The target is bacterial ribosome hibernation promoting factor, which helps keep idle ribosomes inactive. The binder covers a face of its β-sheet and reaches an adjoining arginine-rich helix.

Target sequence: MKVNVRGVHLELTDAIKQHVQTHLIRPIERFFDDEAAELEIHLRDRNGPKGGADMECSVTVRLPHAATIHVTEVDDDLYKAIDLARDRLETASKRALERSQDRRRDEVPVGDLPPVR

Starting minibinder, 78 residues: SLEIFEGMSYEEIYEYLYDQGMSMKEILEIIKKVFIRQVGGEYEAELDRLMEEGQKERELTDVFDFMEEARAKKAAAQ

Structure prediction before any mutation:
């Protein structure tokens, strides 16, 4: 799995990177074992001059045979936003895998299937 | 100009603009203009509904899926 983590108006400390790895990346990797998935994670401080410190975790998962998954969570606590994004992403990932499995069952076998080669 | 997004998927456009610090709402307004240019206005009402729901739920999976499916149908109808 290819993974990219970016900060937008937010410094990525070692603590933040460790939390993302342990609480977001690793759990999602288990859903997509040997899949050729790409994971894009953006962490952003959404605050404007008039807003509080709103932290955002935006995650995109690109899958070779399913719709791209996109979730965003916002919280005053960045670590909580990451955890919430993981939870929502797990739900969306289950749906995407089930849809991919249903598509495989509906496909007509081709001549290059084992032992058909 | 919207032409700079030619050849990009809607998710790629979203990520590009997000990386520049734009809000979800601002990005979706731009993507809608790109979509209407590429596909036409016949799906605009359904796209508006999906974008509103996606913003409320903070999940754009169905928005991107709808737009890519519509673009594929347009291409197949040529």
């Amino acid at each position: 799995m290819k993974v990219n983590v970016r900060g937008v108006h937010l410094e990525l400390t070692d603590a933040i990177k460790q939390h993302v790895q342990t609480h977001l990346i690793r759990p999602i990797e288990r859903f997509f074992d040997d899949e050729a998935a790409e994971l894009e994670i953006h962490l952003r401080d959404r605050n404007g001059p008039k807003g509080g410190a709103d932290m955002e975790c935006s995650v995109t998962v690109r899958l070779p045979h399913a719709a791209t998954i996109h979730v965003t969570e916002v919280d005053d606590d960045l670590y909580k936003a990451i955890d919430l994004a993981r939870d929502r992403l797990e739900t969306a990932s289950k749906r995407a895998l089930e849809r991919s499995q249903d598509r495989r069952r509906d496909e007509v076998p081709v001549g290059d299937l084992p032992p058909v080669r | 100009s919207l032409e700079i997004f030619e050849g990009m998927s809607y998710e790629e456009i979203y990520e590009y603009l997000y990386d520049q610090g734009m809000s979800m709402k601002e990005i979706l307004e731009i993507i809608k203009k790109v979509f209407i240019r590429q596909v036409g206005g016949e799906y605009e009402a359904e796209l508006d509904r999906l974008m509103e729901e996606g913003q409320k739920e903070r999940e754009l999976t169905d928005v991107f899926d709808f737009m890519e499916e519509a673009r594929a149908k347009k291409a197949a109808a040529q």

The binder's first helix lies over target His42, Arg44 and their neighbors, while binder residues 58 to 61 hydrogen-bond along the strand carrying target His70 and Thr72. All structures and binding effects here are computed, not measured in a laboratory. Mutations are always in the binder, and each variant is compared with the baseline, the best design so far.

## Variant 1

What does D19E+R58N do to the starting design?

It ranks far worse, with no reliable pose. Binder Asp19 and Arg58 ordinarily form salt bridges with target Arg6 and Glu73, respectively, and disturbing either could be responsible.

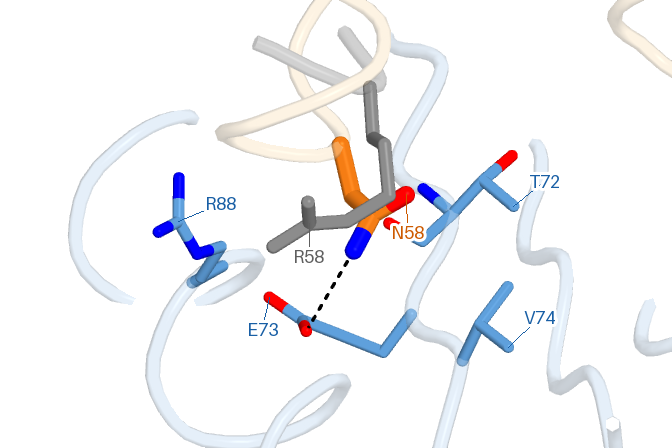
R58N beside target Thr72, Glu73 and Arg88, with the old side chain gray, the new one orange and target residues blue. These views use one predicted model apiece and draw its polar contacts as dashes; the description keeps to bonds found in a majority of the models.

## Variant 2

How does Y18F+R58E fare?

Predicted binding is much weaker, and the complex is uncertain. Binder Tyr18 loses the hydroxyl that bonds to target Glu56, while an acid at binder position 58 may repel target Glu73.

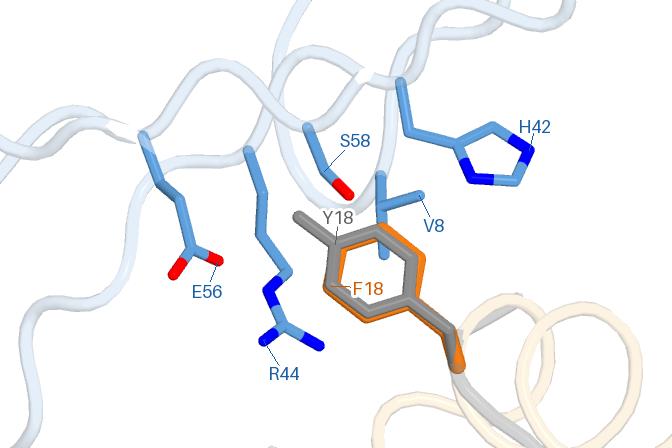
Y18F, laid onto the baseline pose, near target His42, Arg44 and Glu56.

## Variant 3

What follows from D19Y+F64W?

This is a much poorer predicted binder, with no dependable placement. Tyrosine cannot keep the salt bridge to target Arg6, and tryptophan may be too bulky where binder Phe64 meets target His70.

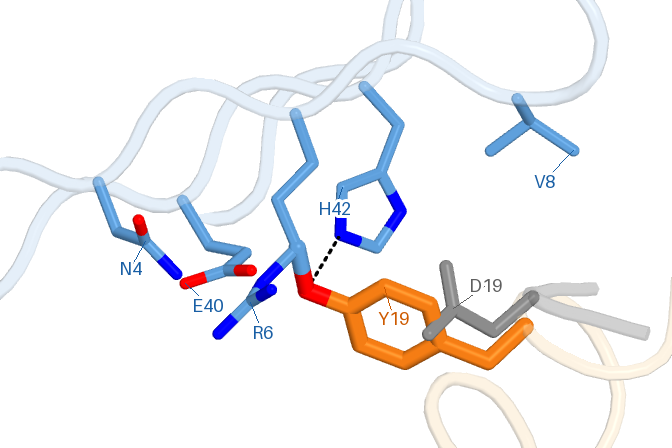
D19Y near target Arg6, Val8 and His42.

## Variant 4

Where does L60Q+D65M rank?

It ranks far worse, and its pose is unresolved. In the baseline, binder Leu60 rests against target His70 and binder Asp65 against target Ala67. Either replacement may unsettle the fit along this strand.

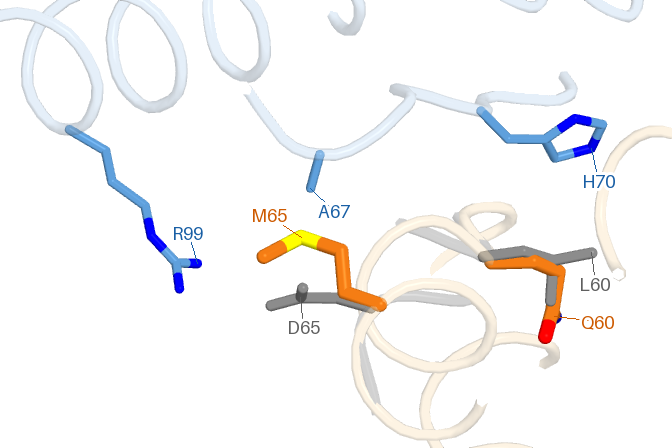
L60Q+D65M, overlaid on the baseline pose, near target Ala67 and His70.

## Variant 5

What is the effect of Y18F+D65N?

The variant is predicted to bind more tightly and becomes the baseline. Binder Phe18 gives up the hydrogen bond to target Glu56 and contact with target Val8. It still lies against target His42, Arg44, Glu56 and Ser58, and its backbone now bonds to that arginine, so the hydroxyl appears dispensable. Binder Asn65 keeps touching target Ala67. Either mutation could supply the gain.

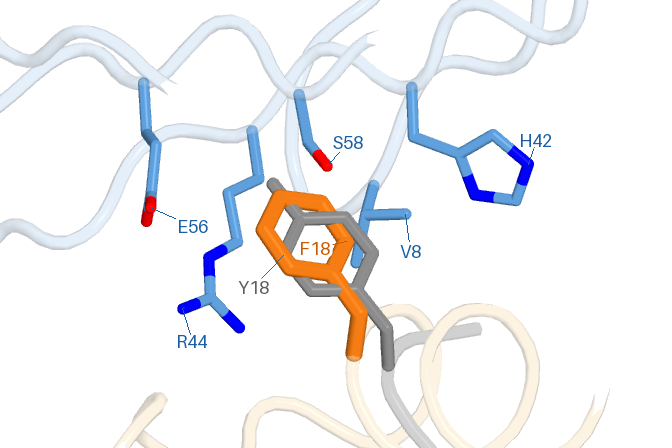
Y18F among target His42, Arg44, Glu56 and Ser58.

## Variant 6

How does F18I+K73T compare?

The predicted effect is strongly negative, leaving no trustworthy pose. Binder Lys73 has no lasting target contact, so suspicion falls on exchanging the flat ring of binder Phe18 for a branched chain.

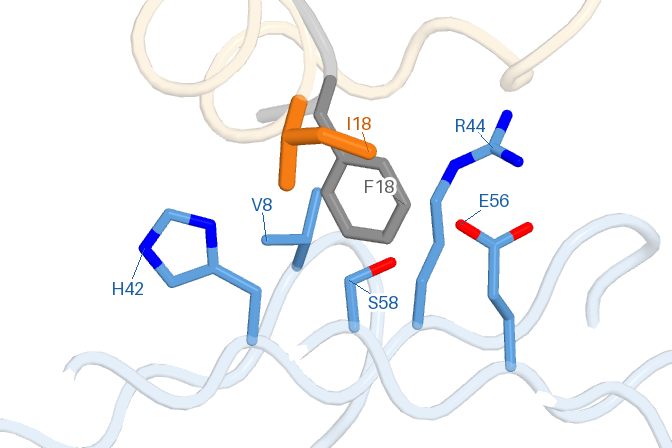
F18I near target His42, Arg44 and Ser58.

## Variant 7

What happens with F18Q+T61Q?

It ranks far worse and cannot be placed reliably. Flexible glutamines may be poor substitutes for the ring and for binder Thr61, which touches target Ile69 and bonds to the backbone of target His70.

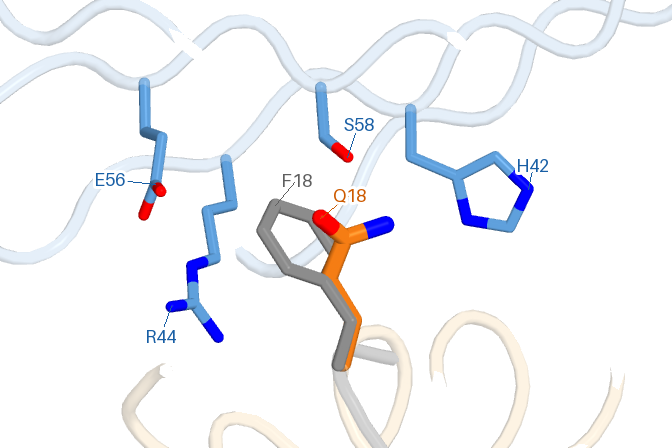
F18Q, superimposed on the baseline pose, beside target His42 and Arg44.

## Variant 8

Does D19L+E69V change predicted binding?

Yes, it is predicted to bind more weakly. Binder Leu19 still touches target His42 but loses the hydrogen bond to it and the salt bridge to target Arg6. A new contact between binder Val69 and target Leu113 apparently does not compensate.

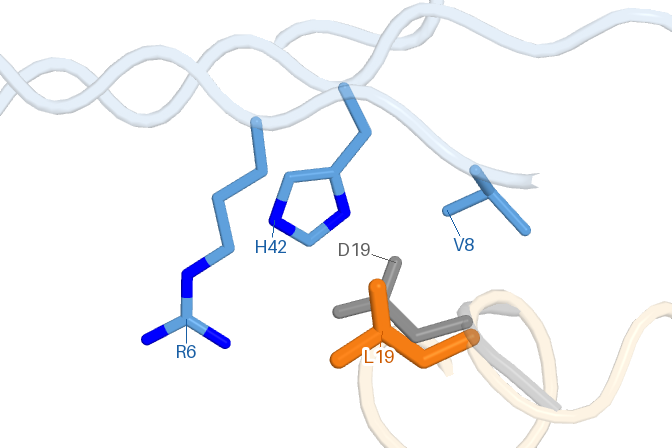
D19L beside target Arg6, Val8 and His42.

## Variant 9

What comes of E15F+E59D?

The variant ranks far better, and both mutations enter the baseline. Binder Glu15 pairs with target Arg62 but also sits near the like-charged target Glu40. Its phenylalanine replacement spreads across target Glu40, His42, Ser58, Val59, Thr60 and His70, so broader packing and less repulsion may help. Binder Asp59 retains contact with target Val71 and a salt bridge to target Arg95, loses one to target Arg88, and may also contribute.

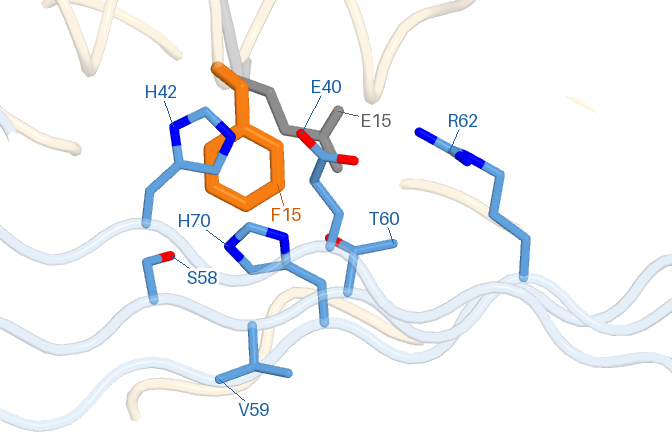
E15F among target Glu40, His42, Thr60 and Arg62.

## Variant 10

How does F15I+F66Q perform?

It is a poorer predicted binder. Of the ring's partners, binder Ile15 keeps only target His42, and binder position 66 loses contact with target Leu113. The two effects cannot be separated.

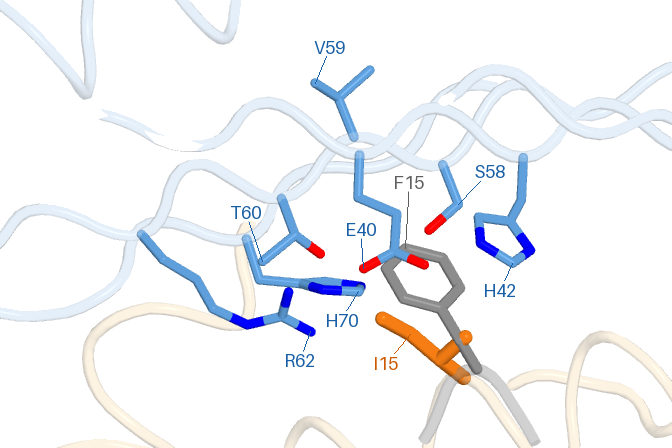
F15I near target His42, Thr60 and His70.

## Variant 11

What should be expected of R58D+T61Q?

It is predicted to bind far worse, and its placement is uncertain. Binder Asp58 would present an acid to target Glu73, arginine's former partner, while binder Gln61 may disrupt the bond to target His70.

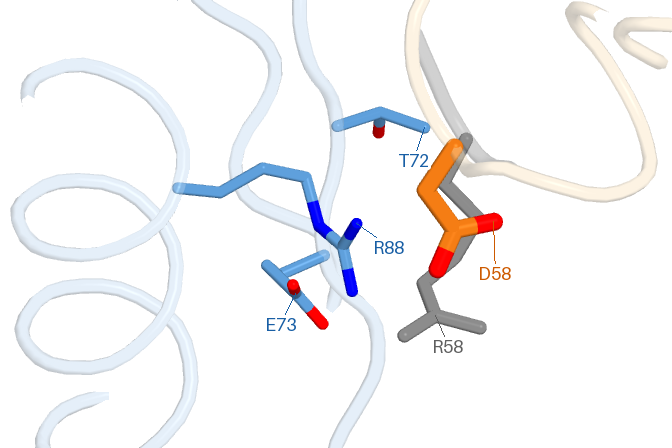
R58D, laid onto the baseline pose, near target Thr72, Glu73 and Arg88.

## Variant 12

Which way does F15N+E57D move the ranking?

It ranks far worse, without a credible pose. Polar asparagine may suit the sheet poorly. Binder Glu57 bonds to target Arg88 through backbone, so the cost of shortening it is unclear.

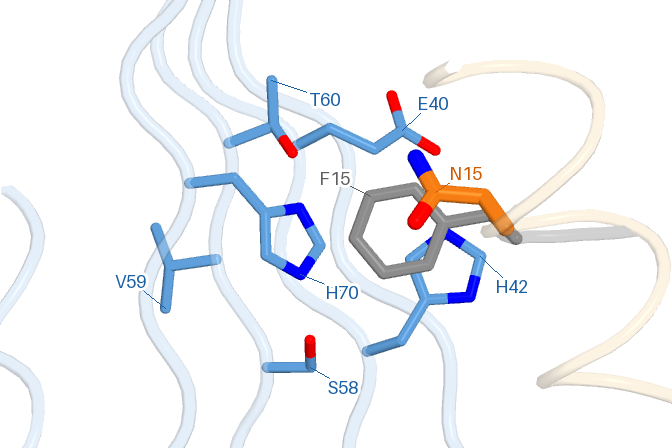
F15N, overlaid on the baseline pose, near target Glu40, His42 and Thr60.

## Variant 13

What does G21W+T61L bring?

The predicted effect is strongly negative, with the complex unresolved. Binder Gly21 only grazes target Arg44, and its loop may not accommodate tryptophan. Leucine also removes the hydroxyl of binder Thr61 beside target His70.

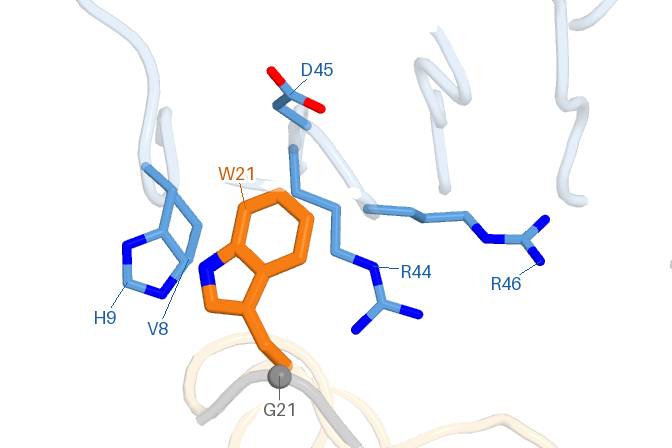
G21W, superimposed on the baseline pose, near target His9 and Arg44.

## Variant 14

How does E11S+F15V turn out?

It is predicted to bind better and becomes the baseline. Binder Ser11 replaces a salt bridge to target Arg62 with a hydrogen bond, and binder Val15 touches only target His42. Elsewhere, binder Arg58 gains contact with target Val74, and binder Asn65 with target Thr68. These contacts do not readily explain the gain, but a ring at binder position 15 is evidently optional here.

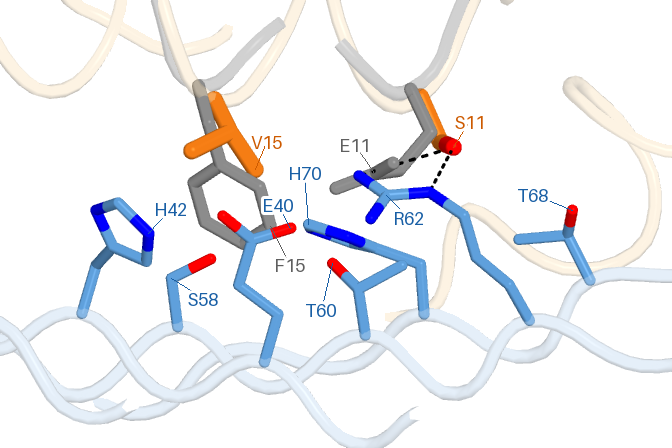
E11S+F15V near target His42, Thr60 and Arg62.

## Variant 15

What results from S11R+E68K?

Predicted binding is far weaker, with no reliable arrangement. Binder Arg11 would face target Arg62, suggesting repulsion. Binder Glu68 merely brushes target Ala66, though reversing its charge could also matter.

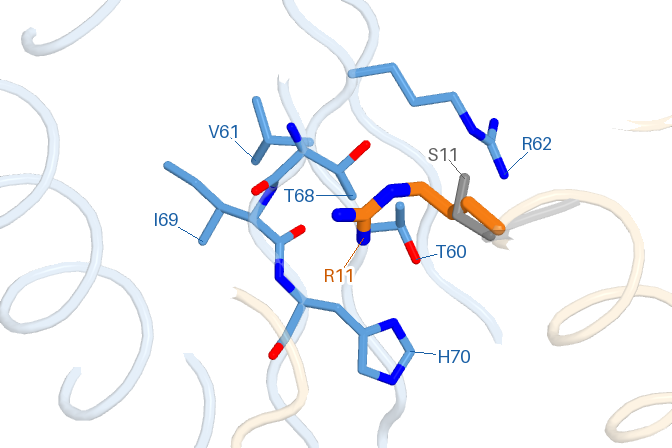
S11R, laid onto the baseline pose, near target Arg62 and Thr68.

## Variant 16

Where does F18D+M22E stand?

It ranks far worse. Binder Asp18 gains a salt bridge to target Arg44 and a hydrogen bond to target His42, but packs less widely and approaches the acidic target Glu56, which probably outweighs those gains. Binder Glu22 preserves the backbone bond to target Arg44.

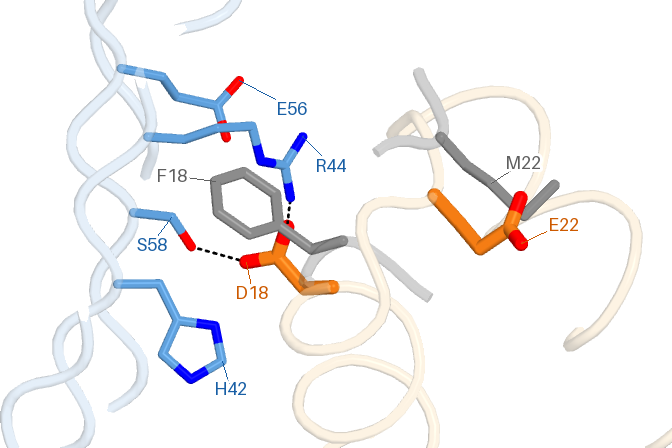
F18D+M22E beside target His42, Arg44 and Glu56.

## Variant 17

What does D59Y+T61Y do?

It gives a much poorer predicted binder of uncertain pose. Binder Asp59 and Thr61 sit against target Val71 and Ile69, where large rings may obstruct backbone pairing.

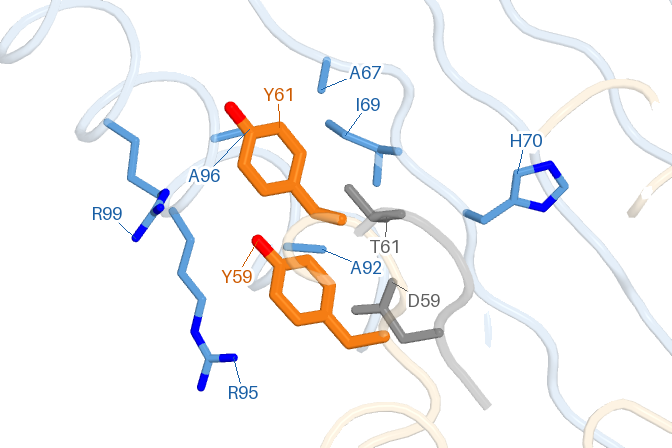
D59Y+T61Y near target Ile69, His70 and Arg95.

## Variant 18

How does R58K+N65D affect the design?

It ranks about the same, so the baseline stays. Binder Lys58 keeps the backbone bond to target Thr72 and forms a salt bridge with target Glu73. Binder Asp65 trades contacts with target Thr68 for contact with target Ala67 and a salt bridge to target Arg103. The exchanges seem to balance.

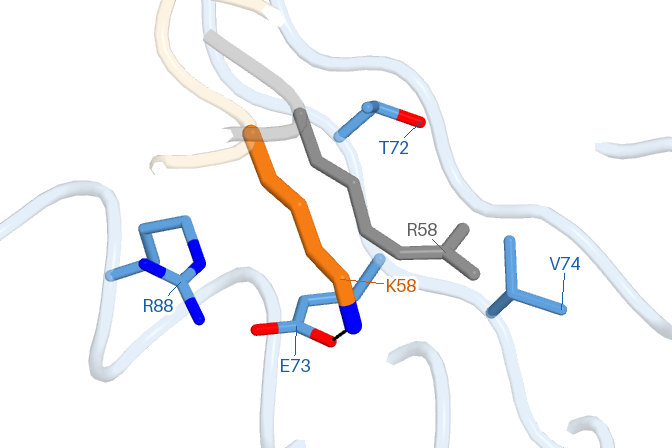
R58K beside target Thr72, Glu73 and Arg88.

## Variant 19

What is predicted for R58W+L60E?

It ranks far worse and has no dependable pose. Binder Arg58 and Leu60 pair backbone to backbone with target Thr72 and His70. A bulky ring or a new acid may spoil the packing that supports those bonds.

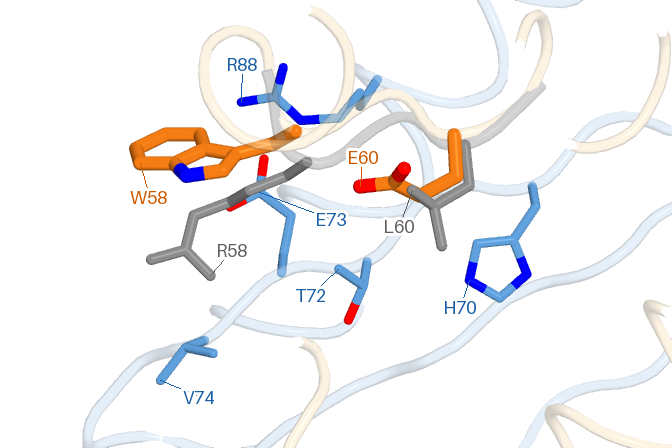
R58W+L60E, overlaid on the baseline pose, near target His70 and Thr72.

## What the target favors

Variant 14 is the best overall. It carries E11S+E15V+Y18F+E59D+D65N relative to the starting design, ranks far better than it and has a confidently predicted interface.

Final sequence: SLEIFEGMSYSEIYVYLFDQGMSMKEILEIIKKVFIRQVGGEYEAELDRLMEEGQKERDLTDVFNFMEEARAKKAAAQ

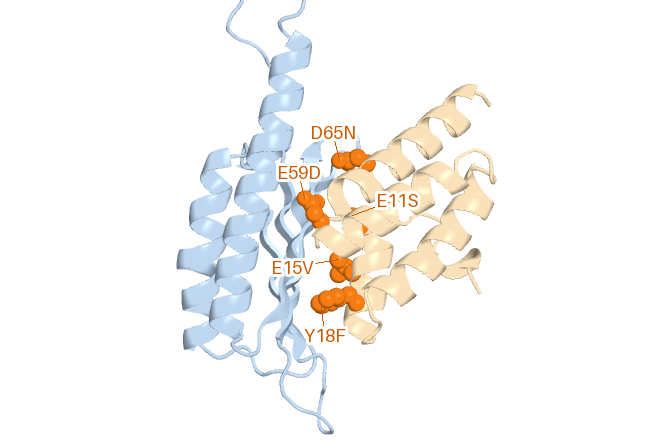
The final complex, with the target pale blue, the binder pale orange and side chains that differ from the start as orange spheres.

Because mutations come in pairs, preferences at single positions are inferences. On the binder's first helix, the predictions favor an aromatic Phe18 over target His42 and Arg44, and an acidic Asp19 facing target Arg6. Binder position 15 does best with a nonpolar residue, though context matters: valine with Ser11 leads, followed by phenylalanine with Glu11.

Along the target strand, the predictions favor preserving backbone bonds to target His70 and Thr72. On the binder, that means arginine or lysine at 58, a short acid at 59, nonpolar Leu60 and compact Thr61, with Phe64 against target His70 and asparagine or aspartate at 65. They disfavor binders with positive charge at 11, no ring at 18, acids at 58, polar replacements at 60 or larger side chains at 61.